The target is the phage major tail protein of the TP901-1 family.

Target sequence: MKIQRKYMAHYLNAAFTDPEASYVRLGRDLEEYAPELSANVEKKSNILGETSIVIDSYQKQGEVSPYYAEEGDPLFEKLQAILDGDLVLDDLKTDMVEVKLWGDEDGAYPAVKEECYIEIVSYGGDTTGYQIPFNVHYTGVKTKGTFDPSTKTFTAAG

Starting minibinder sequence: SPSRAANESNARFIIMRLPRYLQRQARAASGDDYSSPAQRRRQRRFDERNLRFLMRMLRAFLARQ

All structures and binding outcomes described here were predicted computationally, not measured.

Round 1 made two edits in the binder's second helix, Asn50Arg and Ala60Arg. Asn50 had hydrogen-bonded to the target's His137, and Ala60 had rested against target Val88 and Leu89. The variant came out far behind the starting design in the prediction, with no reliable placement on the target. A long, charged arginine may fit poorly against those hydrophobic residues, though either edit could have been responsible.

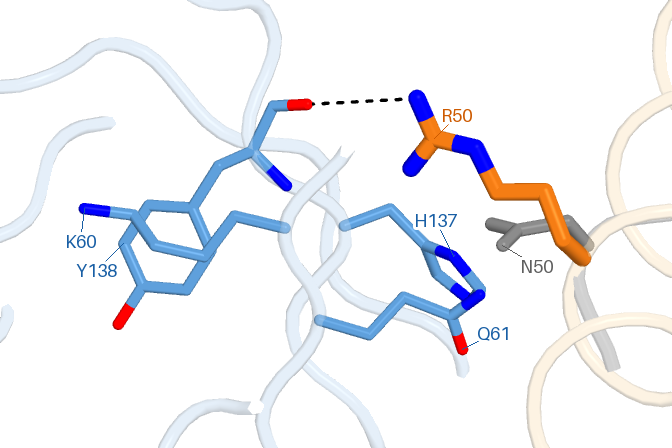
Asn50Arg near target Lys60, Gln61, His137 and Tyr138, with the old side chain gray, the new one orange and target residues blue. Here and below, any dashes link polar atoms that lie close in one sampled model; the discussion ignores those that don't recur across predictions.

Round 2 tried Asn50His alone, again replacing the partner of target His137. The prediction put it about level with the start, which was retained. The histidine only grazed target Gln59, Gln61 and His137, and binder Tyr21 lost its contacts with target Gln59. The original hydrogen bond therefore seemed dispensable.

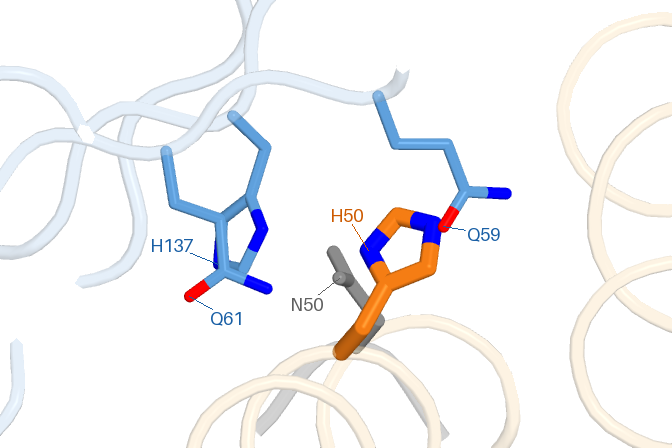
Asn50His beside target Gln59, Gln61 and His137.

Round 3 paired Phe13Asn with Gln43Glu. Phe13, in the first helix, had packed against target Tyr117 and Thr139, while Gln43, in the second, had hydrogen-bonded to target Ser38. This pair fell behind in the prediction, and its binding position was uncertain. Losing the aromatic surface was a plausible cause, as was the added negative charge.

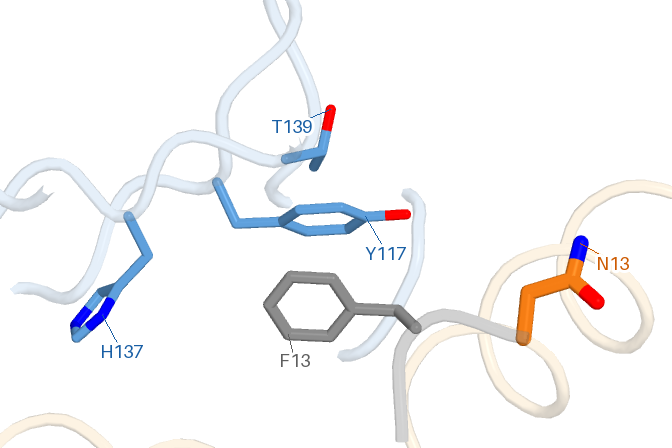
Phe13Asn near target Tyr117, His137 and Thr139.

Round 4 combined Ser9Lys and Phe46Glu. In the first helix, Ser9 had hydrogen-bonded to target Lys93 and Tyr117. In the second, Phe46 had lain across the strand residues Glu36, Ser38, Gln59, Lys60 and Gln61 of the target. The predicted result was far behind, with no dependable pose. Each edit could have brought like charges together, near Lys93 and Glu36 respectively, and a broad packing surface was removed too.

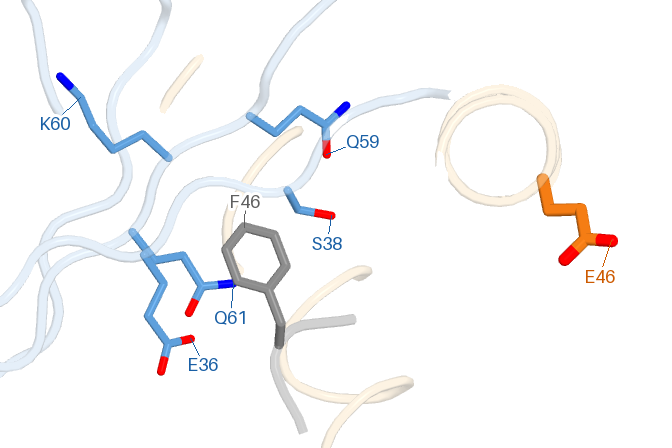
Phe46Glu, overlaid on the earlier design's pose, with target Glu36, Ser38, Gln59, Lys60 and Gln61.

In round 5, Ser9Val and Gln43Ser replaced the hydrogen-bond partners of target Lys93 and Tyr117, and of target Ser38, respectively. The design came out far behind in the prediction and could not be placed with confidence. Valine has no hydroxyl, and serine may be too short to stand in for glutamine, so either polar link might have mattered.

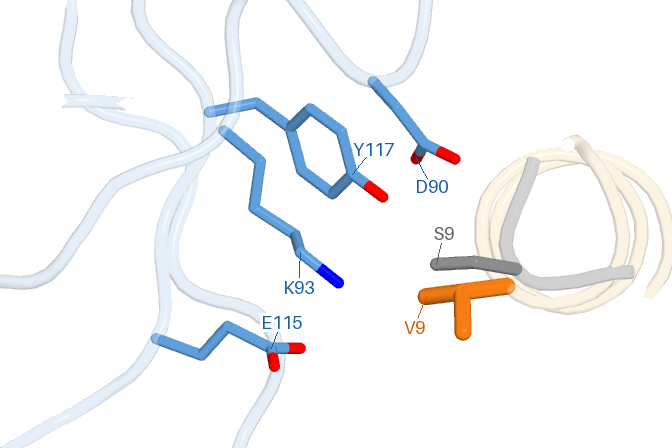
Ser9Val among target Asp90, Lys93, Glu115 and Tyr117.

Round 6 introduced Tyr21Ser and Arg49Met, one in each helix. Tyr21 had packed against and hydrogen-bonded to target Gln59. Arg49 had formed a salt bridge with target Glu36 and a hydrogen bond with Gln61. The prediction left this variant far behind, without a trustworthy pose. Since Tyr21's contacts had vanished harmlessly in round 2, their loss alone was an unlikely explanation.

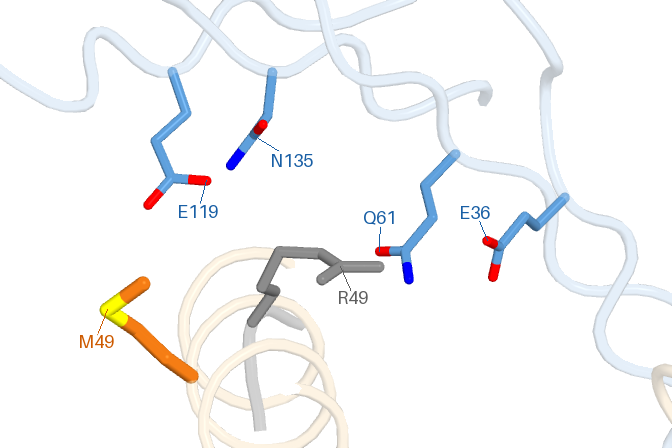
Arg49Met near target Glu36, Gln61, Glu119 and Asn135.

Round 7 reversed a charge in the first helix with Arg20Glu. The arginine had packed on target Asn40, hydrogen-bonded to Ser57 and formed a salt bridge with Asp56. The predicted outcome was essentially unchanged, so the starting design stayed. The glutamate still lay against Asn40 and hydrogen-bonded to it, Ser57 and Gln59, perhaps compensating for the lost salt bridge.

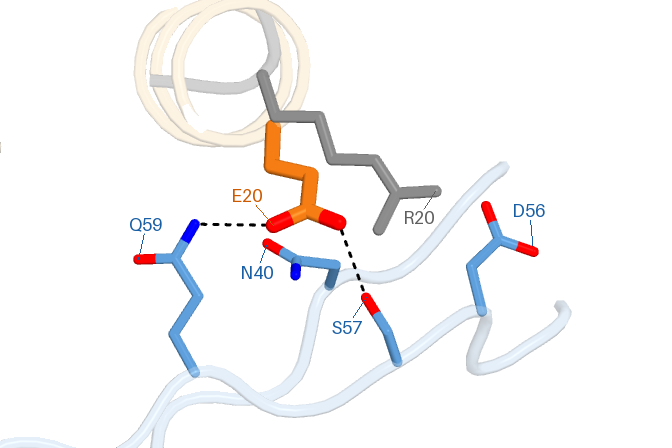
Arg20Glu with target Asn40, Asp56, Ser57 and Gln59.

Round 8 made Arg49Gln and Arg56Leu in the second helix, where the arginines had formed salt bridges with target Glu36 and Glu119, respectively. It came out about even in the prediction and was not kept. Gln49 merely brushed the target, and Leu56 found no lasting partner. Elsewhere, binder Phe61 settled against target Leu89 and binder Arg64 paired with target Asp90. Neither original salt bridge appeared essential, although these gains may have masked a cost.

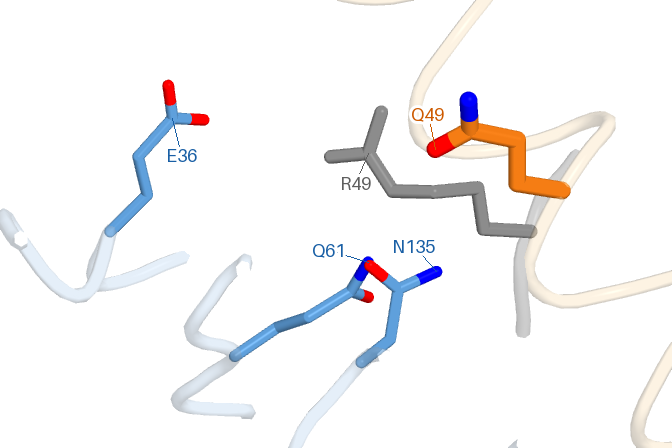
Arg49Gln near target Glu36, Gln61 and Asn135.

Round 9 tested Asp32Asn and Phe61Val. Asp32, in the binder's loop, had no persistent target contact, and Phe61, late in the second helix, only skimmed target Leu89. The pair finished behind in the prediction, with an uncertain pose. Such sparse contacts did not explain the result.

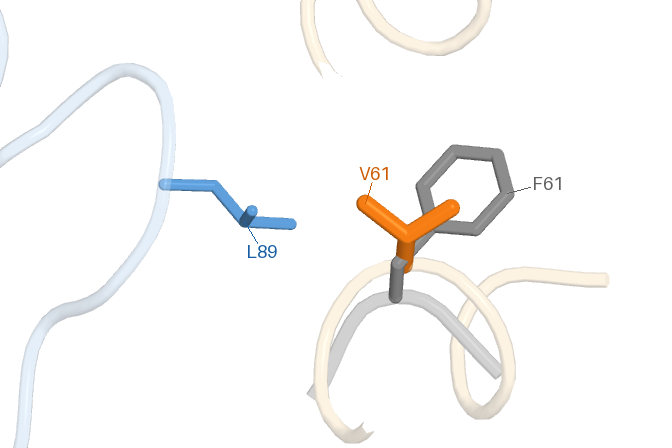
Phe61Val beside target Leu89.

Round 10 made the single edit Pro19Gly, at a first-helix position with no stable contact to the target. It came out far ahead in the prediction and became the best design so far. The glycine made no steady contact either, but binder Gln23 and Arg27 gained hydrogen bonds to target Asn40, and Arg27 packed against target Glu42. Some polar links were lost, including binder Arg20's salt bridge. Proline lacks the backbone NH that helical hydrogen bonding needs, so removing it may have let the helix sit more favorably.

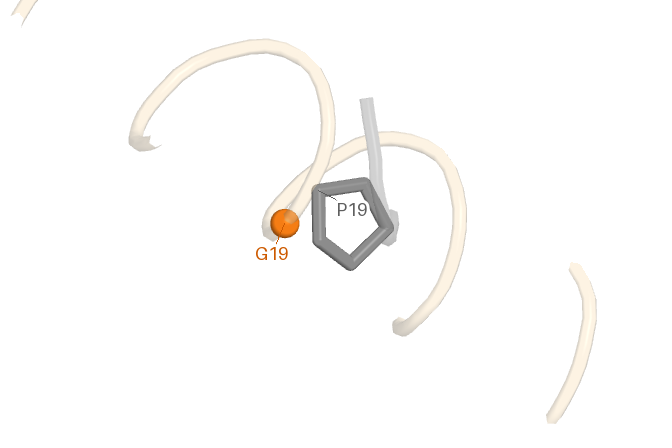
Pro19Gly, with no target residue near enough to be drawn.

Round 11 added Phe13Asp and Arg42Asn to the Gly19 design. Phe13 had packed against target Tyr117 and Thr139, while Arg42, in the second helix, had only lightly touched target Glu36. In the prediction the variant dropped far behind. Asp13 hydrogen-bonded to Tyr117 but lost the packing, Asn42 had no regular partner, and binder Arg27 lost its salt bridges. Together with round 3, this suggested that a small polar group was a poor substitute for the ring, though neither round isolated it.

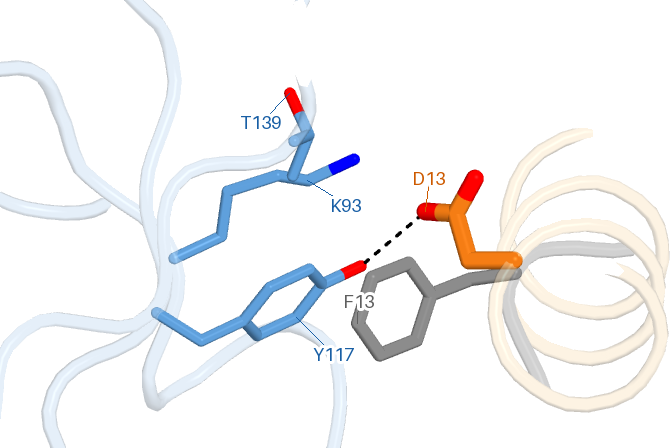
Phe13Asp with target Lys93, Tyr117 and Thr139.

Round 12 changed the first helix with Asn10Val and Arg17Asn. Asn10 had lain against target Leu89 and Asp90, hydrogen-bonding to the latter, and Arg17 had hydrogen-bonded to the backbone of target Tyr138. The pair came out ahead in the prediction, and both edits were carried forward. Val10 packed against Leu89, Asp90 and Tyr117, while Asn17 and binder Arg24 hydrogen-bonded to target Gln59. Better nonpolar packing or the rearranged hydrogen bonds could have brought the gain.

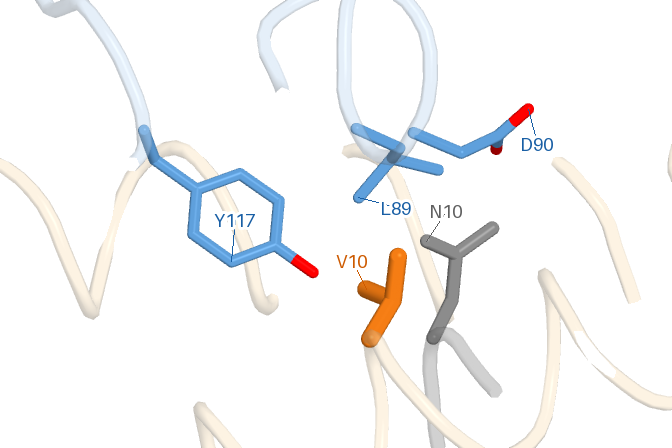
Asn10Val among target Leu89, Asp90 and Tyr117.

Round 13 tried Asn17Lys and Met57Arg. Asn17 had bonded to target Gln59, and Met57, in the second helix, had nestled against target Leu89 and Tyr117. The prediction placed this design far behind the best design so far and gave it no reliable pose. Position 17 had previously accommodated a long, positive arginine, so burying a charge at 57 seemed the likelier problem.

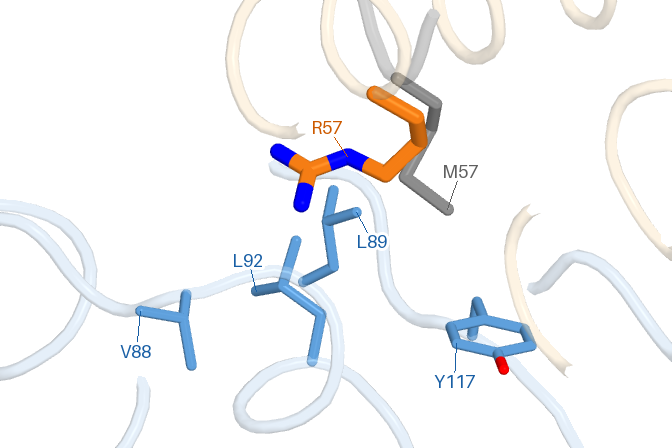
Met57Arg near target Val88, Leu89, Leu92 and Tyr117.

Round 14 combined Phe13Tyr and Arg56Phe. Phe13 had rested on target Tyr117 and Thr139, and Arg56 had formed a salt bridge with target Glu119. This variant moved ahead in the prediction and became the best design so far. Tyr13 preserved the ring's packing, while Phe56 reached target Val88 and Leu92. The added hydrophobic contact may have helped, using a reach that leucine had not shown in round 8, but the tyrosine could also have contributed.

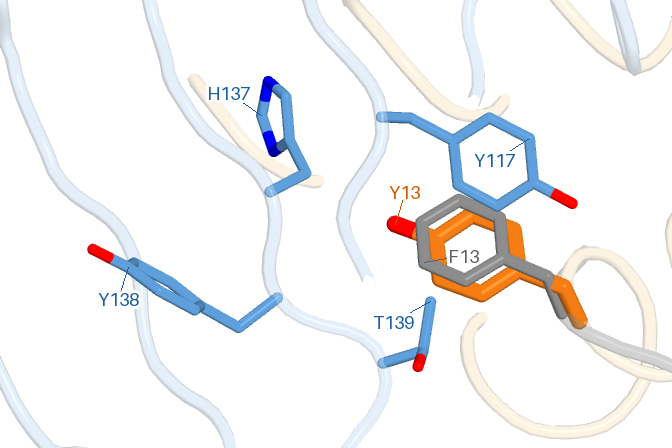
Phe13Tyr with target Tyr117, His137, Tyr138 and Thr139.

Round 15 made Asp32Glu and Phe56Arg. Asp32 had by then formed a salt bridge with target Lys43, and Phe56 had covered target Val88 and Leu92. The predicted outcome lay far behind. Arg56 recovered its salt bridge to Glu119, but Glu32 scarcely reached Lys43, and binder Phe61 left target Leu89. Reduced hydrophobic cover, the weakened loop contact or both probably accounted for the decline.

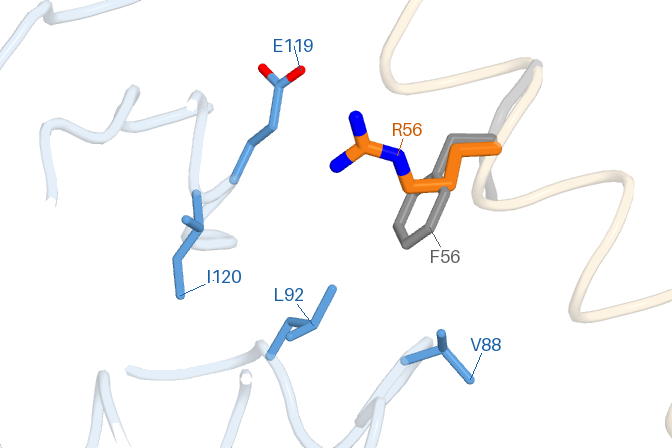
Phe56Arg near target Val88, Leu92, Glu119 and Ile120.

Round 16 paired Arg20Asn with Gln39Arg. Arg20 had packed against target Asn40 and Gln59, whereas Gln39, in the second helix, had no consistent target contact. The design came out behind in the prediction and was set aside. Asn20 only grazed Asn40 and Ser57, Arg39 found no partner, and binder Asp32 lost its salt bridge with target Lys43. Given that glutamate had been tolerated at 20, length may have mattered more than charge there, although Gln39Arg could also have been responsible.

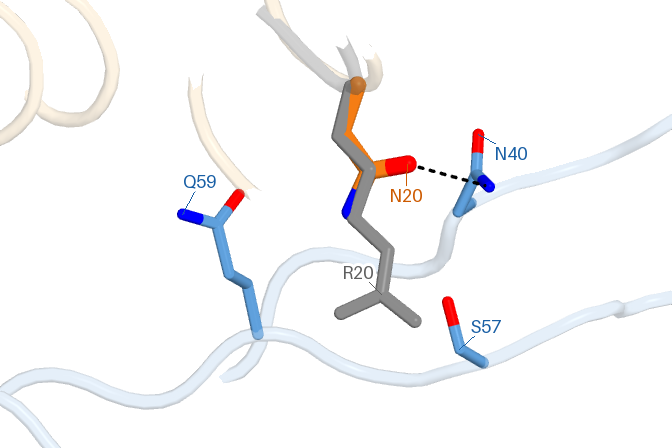
Arg20Asn beside target Asn40, Ser57 and Gln59.

The best design overall came from round 14 and carried Asn10Val, Phe13Tyr, Arg17Asn, Pro19Gly and Arg56Phe. It finished far ahead of the start in the prediction, with a confidently modelled interface.

Final sequence: SPSRAANESVARYIIMNLGRYLQRQARAASGDDYSSPAQRRRQRRFDERNLRFLMFMLRAFLARQ

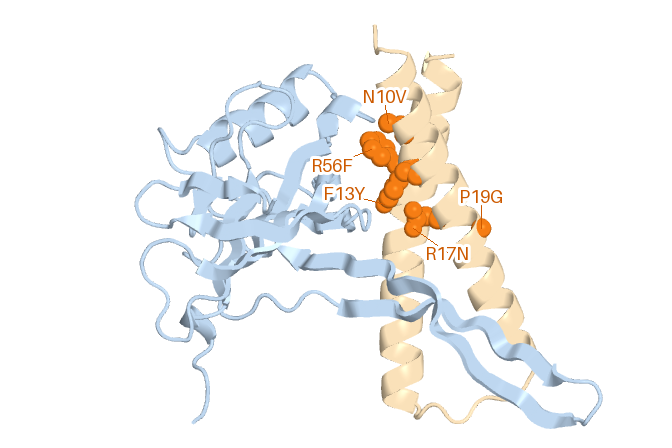
The final complex, with the target pale blue, the binder pale orange and side chains that differ from the start as orange spheres.

For this target, the predictions favored nonpolar cover over its Val88, Leu89, Leu92 and Tyr117. The binder supplied it with valine at 10, aromatic rings at 13, 53, 56 and 61, methionine at 57 and alanine at 60. Binder Phe46 spread over the target's strands around Gln59 to Gln61.

Around these contacts, the favored design used polar groups: binder Ser9 for target Lys93, Gln43 for Ser38, Asn17 and Arg24 for Gln59, a long side chain at 20 for Asn40, and Asp32 for Lys43. The salt bridges originally made by binder positions 20, 49 and 56 appeared expendable.

The predictions argued against proline at binder position 19, the clearest lesson from a single edit. More tentatively, because the edits came in pairs, they disfavored small polar residues at 13, charges at 46, 57 or 60, replacing Ser9, Asp32 or Gln43, and giving up the ring at 56 to regain a salt bridge.